# Shaping a nanobody against a response regulator domain

The target is a response regulatory domain-containing protein from a Dehalococcoidia bacterium, and the sequence may cover just one domain of it.

Target sequence: MQEQRRVLVVGRDTDDMDTVTSTLEGSGYSVTGTLHDDIAIDLAASSEFDAILMADMTQKERTELRGEVLRKQPKIKVVQAEGPESVLTLLKQALR

Starting binder, a nanobody numbered sequentially along its chain: QVQLVETGGGLVQAGGSLRLSCATSGFGKKIDLMGWYRQAPGKERELVASIFGKKQKIYADSVKGRFTISRDNAKNTISLEMNSLKPDDTAVYYCNIHEGGGRSERNWGQGTQVTVSS

Predicted starting complex, target first:
């Protein structure tokens, strides 16, 4: 049975989160989204994800979250997006 | 200001079921994440189940298919239905809720004890 790719999305904006989630689910991904970094870290500790996608975050926030998540899942692919329009392309590249 | 009231723990035989509830109050305009954590003796606290928004649910791999998280917005409660309980599920269970607003605050109460005997 082919497993559906699992993506953790972390963002700051509710509308962007809705758009990103809908876009990725429409392309066949299993999406888990949160607006809270500590929940993202807890999720990475409790469940396996193929990628984490970070949106609407400053560089400092991305660097800190990336470090924490990689400690929990060293093989997770990390994707950074400026907004929802590029997320599918970037995710496909990272998971290639 | 934030109030979390956990109920429903107890002693149950393996294979049994329990339903935990967390009544919530004192939160501001945006409660956007709710979760259950557990901590067994000698182990780190771990996420058991989380609900985000209206429909997104995630479960720790160890409880998938056996536990169900649900949210009742009219009553401001979240629940954890636990079926097919195993001795390894023995732990203190904690409810955790995040408000929007940019500052994450984790307050852990006393929790509710779940003990699964063989």
């Amino acid at each position: 049975m082919q497993e559906q790719r699992r993506v953790l999305v972390v963002g700051r904006d509710t509308d962007d989160m809705d758009t990103v989630t809908s876009t990725l689910e429409g392309s066949g991904y299993s999406v888990t989204g949160t607006l809270h970094d500590d929940i993202a870290i807890d999720l990475a500790a409790s469940s396996e994800f193929d990628a984490i996608l970070m949106a609407d975050m400053t560089q400092k926030e991305r660097t800190e979250l990336r470090g924490e998540v990689l400690r929990k899942q060293p093989k997770i692919k990390v994707v950074q997006a400026e907004g929802p329009e590029s997320v599918l392309t970037l995710l496909k590249q990272a998971l290639r | 200001q934030v109030q979390l009231v956990e109920t429903g723990g107890g002693l149950v035989q393996a294979g049994g079921s329990l339903r935990l509830s967390c009544a919530t109050s004192g939160f501001g305009k945006k409660i956007d994440l709710m979760g259950w954590y557990r901590q067994a003796p000698g182990k780190e606290r771990e996420l058991v189940a989380s609900i985000f928004g209206k429909k997104q649910k995630i479960y720790a791999d160890s409880v998938k298919g056996r536990f169900t998280i649900s949210r009742d917005n009219a009553k401001n409660t979240i629940s954890l239905e636990m079926n097919s309980l195993k001795p390894d599920d023995t732990a203190v269970y904690y409810c955790n809720i995040h408000e929007g607003g940019g500052r994450s605050e984790r307050n852990w109460g006393q929790g509710t004890q779940v003990t699964v005997s063989s």

The target's site spans strand residues, including V31 to T34, the loop residues L35 and H36, a helical face bearing D38, I39, D42, L43 and S46, and the following loop, S47 to F49.

All structures here are computed, as is every judgment of whether a substitution strengthens, weakens or maintains binding. Each variant is made from the running best and compared with it. Initially that is the starting nanobody, which has no reliably modelled pose.

## 1. E99T and R106W

What happens when the binder's CDR3 trades two charged residues for threonine and tryptophan?

The pair is predicted to impair binding and is dropped. Neither design has a dependable pose, so contacts cannot explain the decline.

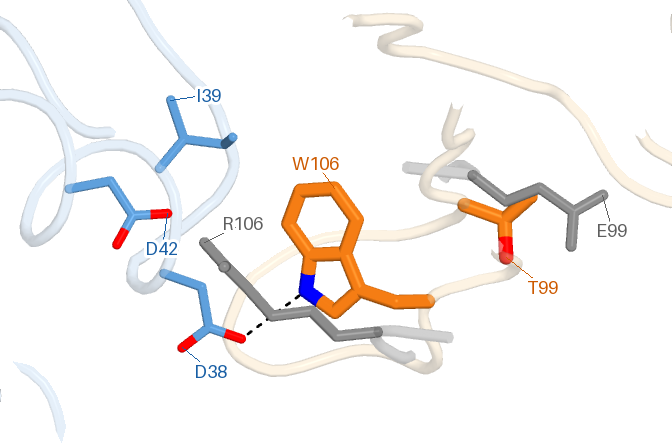
E99T and R106W near target D38, I39 and D42, with old side chains gray, new ones orange and target residues blue. In every panel, a dashed line is a polar contact in that particular model; a bond that most other predictions lack is treated as absent in the text.

## 2. Y59R and S104D

How does the binder fare with a new positive charge in CDR2 and a negative one in CDR3?

The calculation disfavors this variant. The pose remains uncertain, and neither substitution can be singled out.

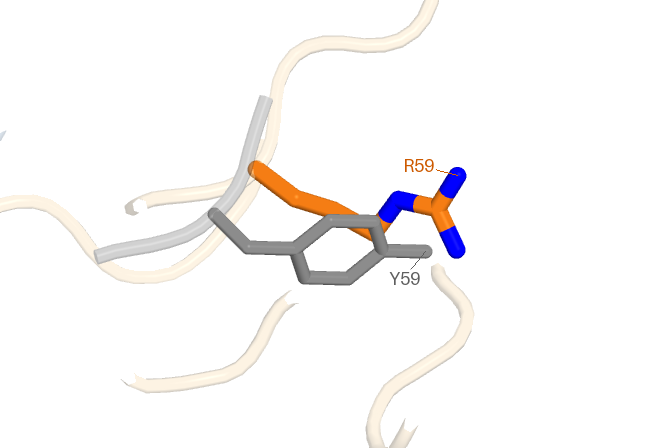
Y59R, with no target residue close enough to draw.

## 3. S104K

What if the same CDR3 serine becomes a long, positive lysine?

Predicted binding is about the same. No trustworthy pose emerges, and the serine stays.

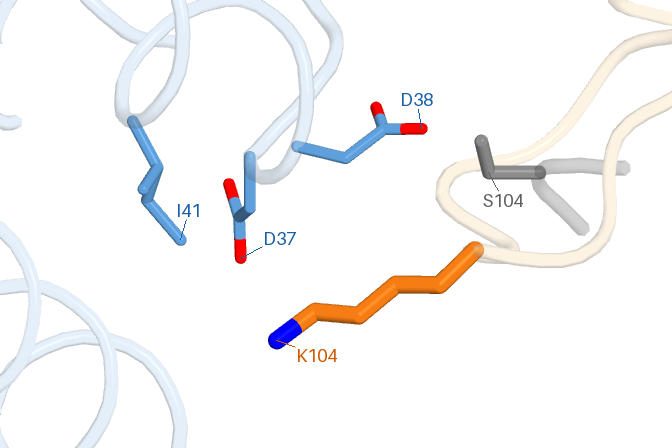
S104K with target D37, D38 and I41.

## 4. H98N

What follows when a CDR3 histidine becomes the smaller, still polar asparagine?

The calculation finds little difference. Both side chains can hydrogen bond, but neither has an identifiable partner yet, and histidine is kept.

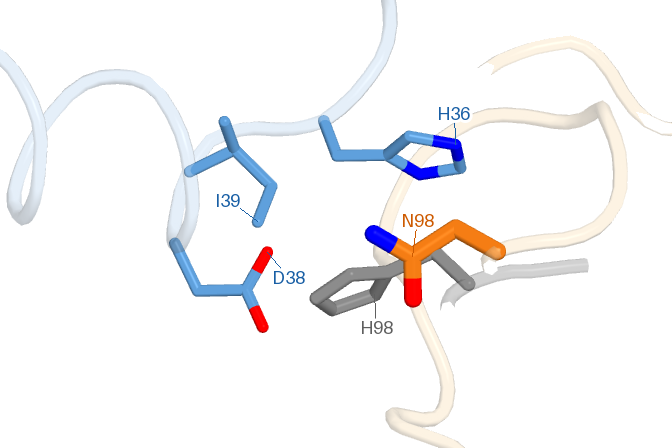
H98N with target H36, D38 and I39.

## 5. D32E and F52Y

What comes of lengthening an acid in CDR1 and adding a ring hydroxyl in CDR2?

These conservative substitutions leave predicted binding essentially unchanged. The pose is still unresolved, and neither is retained.

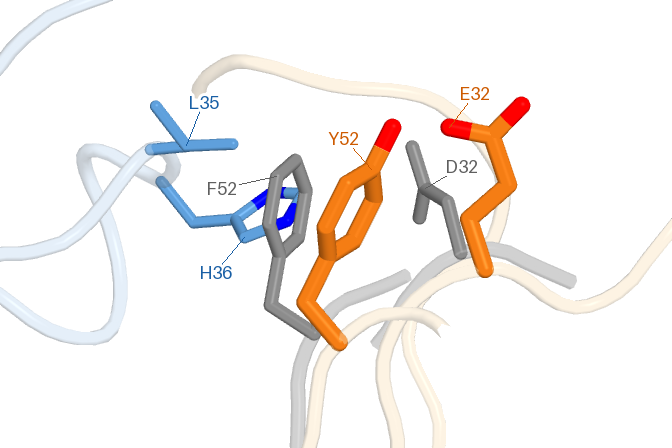
D32E and F52Y with target L35 and H36, the old binder laid onto the new pose.

## 6. K30R and Q56N

What is the effect of exchanging positive residues in CDR1 while shortening an amide in CDR2?

The variant is computed to be level with the running best, which stands. Both positions keep their chemical character, and docking remains uncertain.

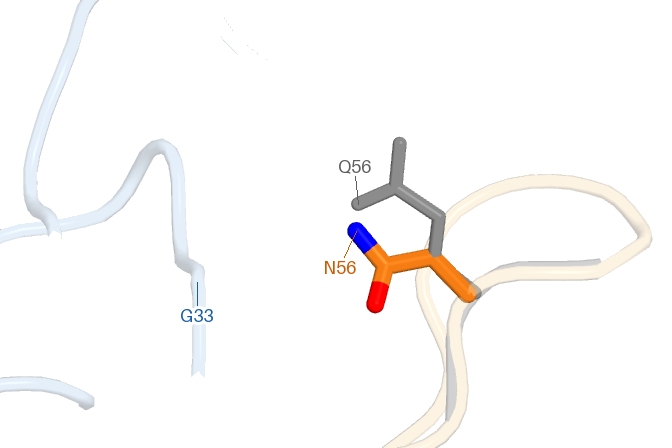
Q56N with target G33, the old binder laid onto the new pose.

## 7. G100S

How does CDR3 respond when a flexible glycine gains a small polar side chain?

Predicted binding hardly moves. There is still no reliable interface to interpret, and glycine remains.

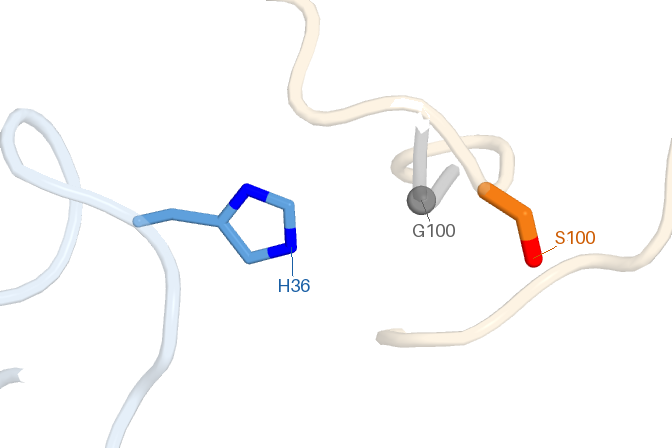
G100S with target H36.

## 8. F52Y and R106K

What if the CDR2 tyrosine is paired with an arginine-to-lysine swap in CDR3?

The calculation is indifferent, and the starting design remains the running best. With no settled pose, this says little about what either position needs.

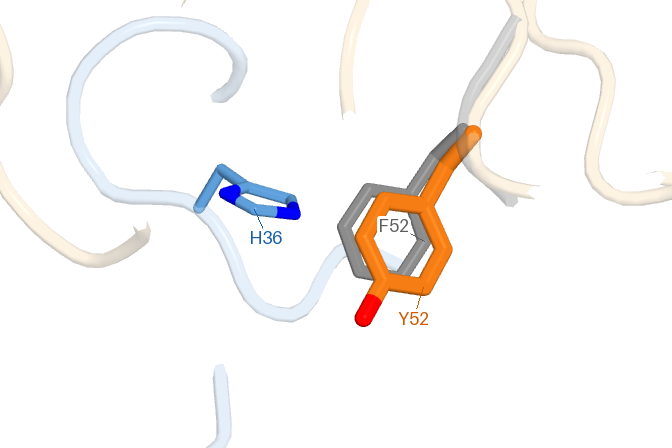
F52Y with target H36, the old binder laid onto the new pose.

## 9. I58F

What does an aromatic ring do in place of a branched isoleucine in CDR2?

It is predicted to improve binding, and the variant becomes the running best. A credible pose now appears, with binder F58 resting against target T32, L43, S46 and S47. The broad ring plausibly anchors the nanobody by covering leucine and its small neighbors where strand, helix and loop meet.

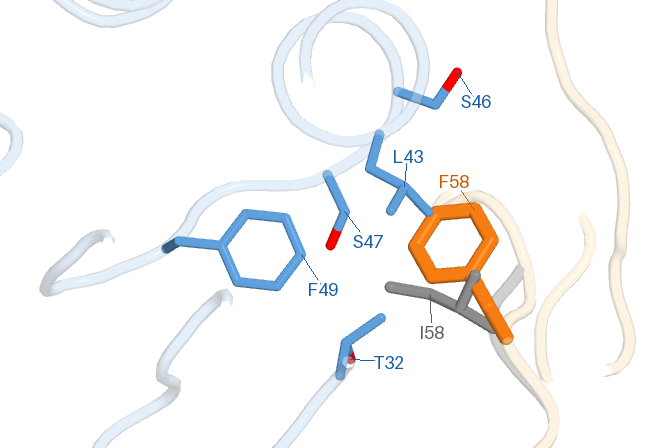
I58F with target T32, L43, S46, S47 and F49.

## 10. H98R and R103Y

What happens when CDR3 gains an arginine at one position and gives one up for tyrosine at another?

The calculation favors the pair, and both join the running best. Binder H98 lay against target H36 and I39. R98 still touches H36, now hydrogen bonds to it, and forms a salt bridge with D38. Binder R103 only grazed target D37, and Y103 has no consistent partner.

Elsewhere, binder F52 loses contact with target T34, and F58 with T32. Pairing arginine with the acidic helix is a likely source of the gain, though neither substitution is tested alone.

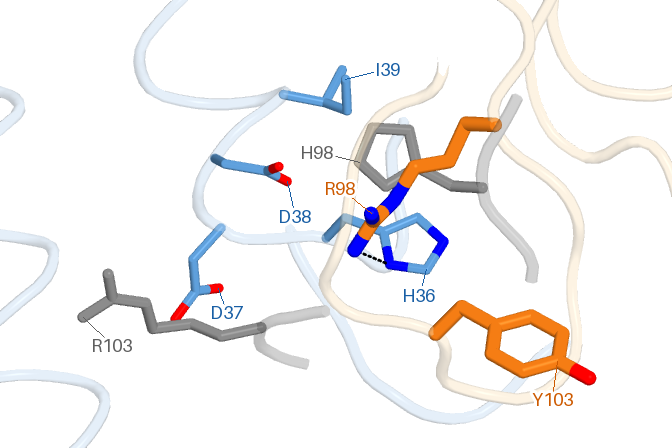
H98R and R103Y with target H36, D37, D38 and I39.

## 11. F52G

What if this CDR2 position has no side chain at all?

Removing it is predicted to impair binding severely, so F52 stays. The ring lay on target T32 and G33, whereas glycine makes no lasting contact. New contacts from binder D32 to target L35 and binder K54 to target D18 do not compensate. Target G33 itself lacks a side chain, probably leaving a flat patch that suits a ring.

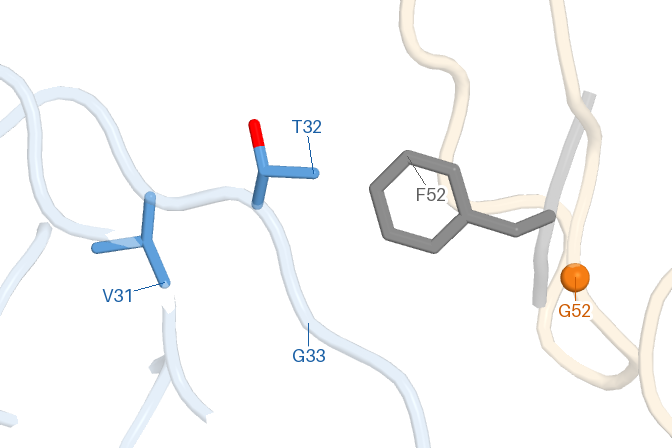
F52G with target V31, T32 and G33.

## 12. F58L

How does leucine, also hydrophobic but smaller, compare with the ring at binder position 58?

It is strongly disfavored by the calculation and discarded. In the running best, F58 covers target L43, S46, S47 and F49, while L58 reaches only T32 and F49. The binder's framework D61 also loses its hydrogen bonds to target S47 and the E48 backbone, although CDR1 picks up contacts with T14 and L35. The ring seems to help seat the neighboring framework.

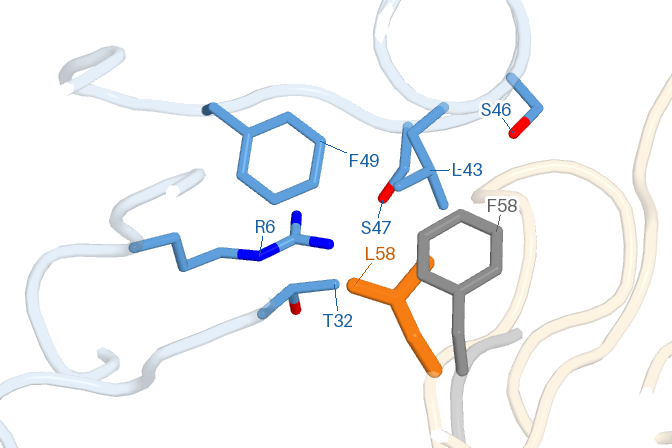
F58L with target R6, T32, L43, S46, S47 and F49.

## 13. F52L and F58Y

What results when the two CDR2 phenylalanines become leucine and tyrosine?

The pair is predicted to impair binding greatly and is set aside. Binder L52 merely brushes the target T32 and G33 that F52 covered, along with I39 and L43. Y58 keeps L43 and S47 and hydrogen bonds to S46, but leaves F49. Looser packing at either position could be responsible.

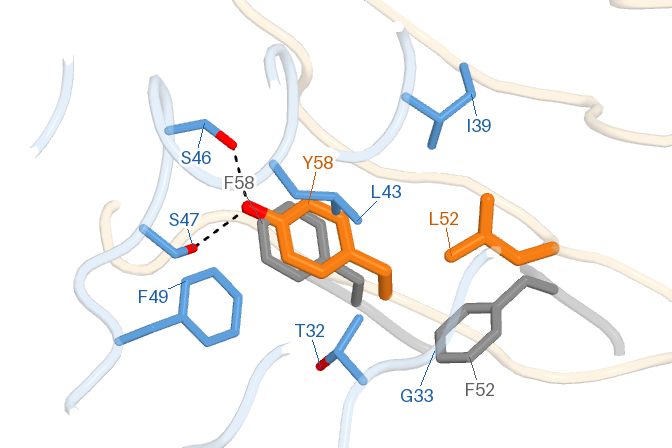
F52L and F58Y with target T32, G33, L43, S46 and F49 among the residues drawn.

## 14. D32N and Q56H

What comes of neutralizing the CDR1 aspartate and replacing a CDR2 glutamine with histidine?

The calculation heavily disfavors this variant, so the running best stands. Binder D32 sat against target H36, and Q56 lightly touched E25 and V31 to G33. The variant has no dependable pose, leaving the cause unclear.

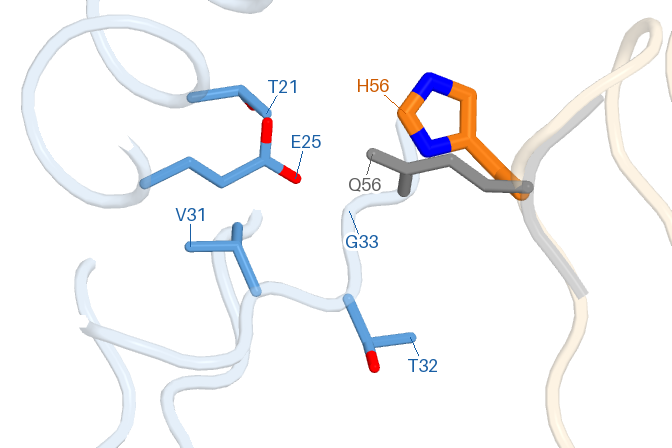
Q56H with target T21, E25, V31, T32 and G33, the variant laid onto the earlier design's pose.

## 15. F52Y

How does this CDR2 tyrosine fare alone, now that the running best has a defined pose?

It is predicted to impair binding, though less than glycine, and is not kept. The ring's contacts shift from target T32 and G33 to G33 and T34, and the hydroxyl gains no hydrogen bond. Its neutral showing in variants 5 and 8 may reflect the lack of a settled interface there.

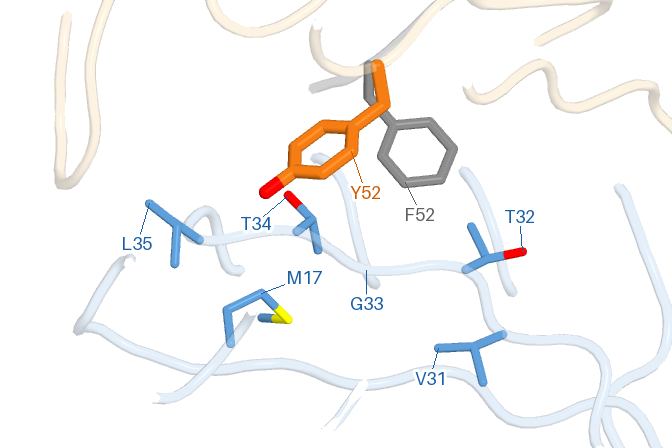
F52Y with target M17 and V31 to L35.

## 16. F58I and R98Y

What if CDR2 regains its original isoleucine while CDR3 position 98 becomes aromatic?

Predicted binding falls sharply, and the variant is dropped. No reliable pose remains to replace F58's packing around target L43 or R98's bonds to H36 and D38. This fits variants 9 and 10, but the two losses cannot be separated.

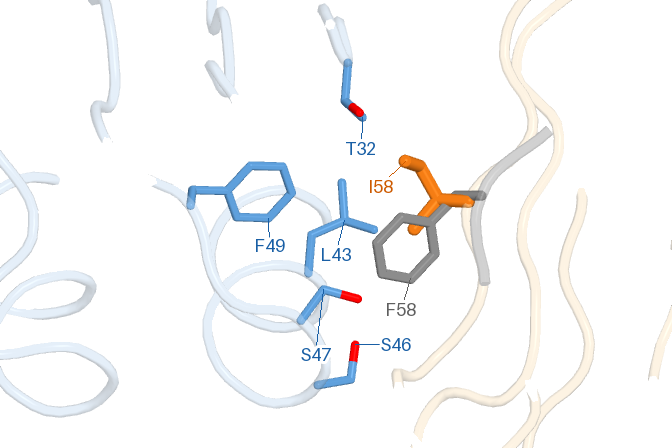
F58I with target T32, L43, S46, S47 and F49.

## 17. D32L and F58Y

What happens when a hydrophobic leucine in CDR1 accompanies tyrosine in CDR2?

The combination is strongly disfavored by the calculation and is not adopted. Where binder D32 lay against target H36, L32 only skims R12, L35 and H36. Y58 touches T32 and L43 but loses S46, S47 and F49.

The pose shifts. Binder L33 gains target H36 and F52 gains M17, while framework Y37, L47 and A60 lose contacts with target D42 and S46. Losing that framework support may outweigh the gains.

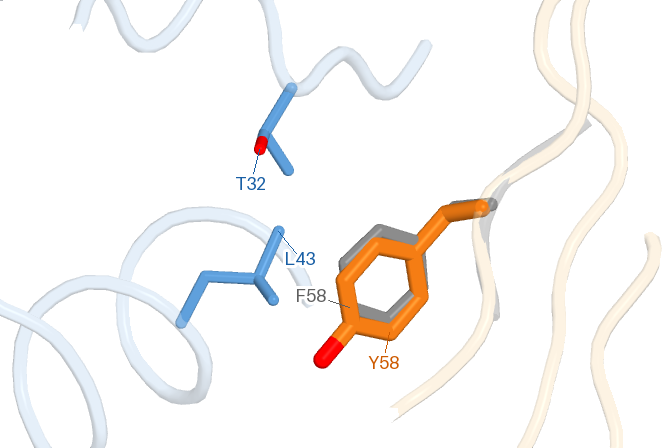
F58Y with target T32 and L43, the old binder laid onto the new pose.

## 18. Y59W and R106G

What is the effect of enlarging a CDR2 ring while removing a CDR3 arginine's side chain?

The variant is predicted to impair binding, and the running best is unchanged. Either ring at binder position 59 only grazes target S47. R106, however, formed salt bridges with target D38 and D42, which glycine cannot replace. Binder R98 also loses its hydrogen bond to H36, while F58 regains T32. The missing charge pairing is the likelier cause, though it is not isolated.

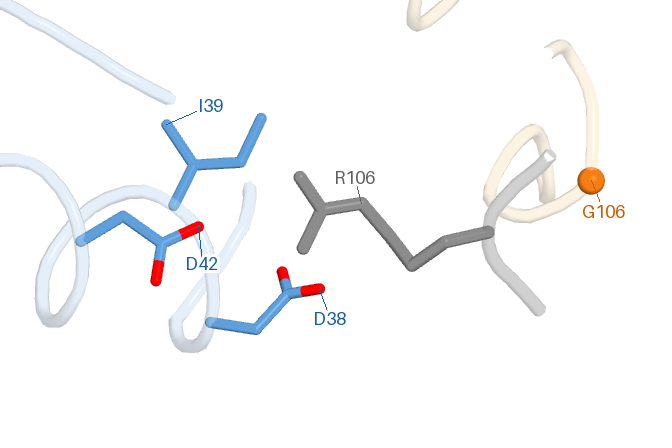
R106G with target D38, I39 and D42.

## 19. L33F and G102S

What follows when a CDR1 leucine becomes phenylalanine and a CDR3 glycine becomes serine?

The pair is predicted to improve binding greatly, and both are kept. Binder F33 presses on target I39, as L33 did, and S102 lightly touches H36 where glycine had no regular contact. Binder D32 gains target L35, and F52 gains M17 and T34.

The larger ring may fill the interface better, or serine may steady CDR3. These modest contact changes do not fully explain so large a gain.

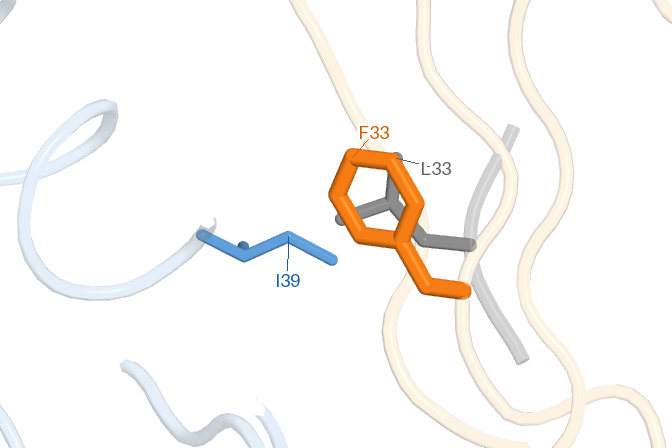
L33F with target I39.

## What this target wants

The best design overall is variant 19, which carries L33F, I58F, H98R, G102S and R103Y. It has a confidently modelled interface and is predicted to bind far better than the start.

Final sequence: QVQLVETGGGLVQAGGSLRLSCATSGFGKKIDFMGWYRQAPGKERELVASIFGKKQKFYADSVKGRFTISRDNAKNTISLEMNSLKPDDTAVYYCNIREGGSYSERNWGQGTQVTVSS

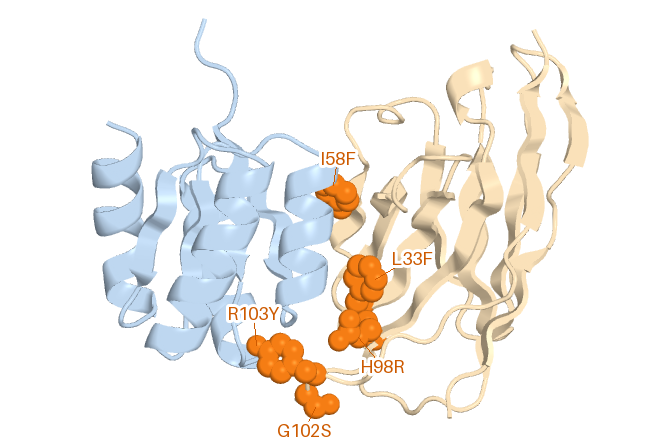
The final complex, with the target pale blue, the binder pale orange and side chains that differ from the start as orange spheres.

The predictions favor phenylalanine at two CDR2 positions, where single substitutions give the clearest evidence. Binder F52 covers target M17 and G33 to L35, and F58 covers T32, L43, S46, S47 and F49. They also favor F33 over target I39, although only tested together with S102.

The acidic helix appears to suit long, positive side chains: binder R98 pairs with target D38, and R106 with D38 and D42. Around these, binder D32, R98 and the E99 backbone hydrogen bond to target H36, Q56 to the strand backbone, and Y103 to R12. The framework contributes too, with binder Y37 and L47 meeting target D42, A60 meeting S46, and D61 engaging R6 and S46 to E48.

The calculations argue against shrinking either CDR2 ring or adding a hydroxyl at position 52. On the weaker evidence of paired substitutions, they also disfavor tyrosine at 58, neutral residues at 32, and removing the positive charge at 98 or 106.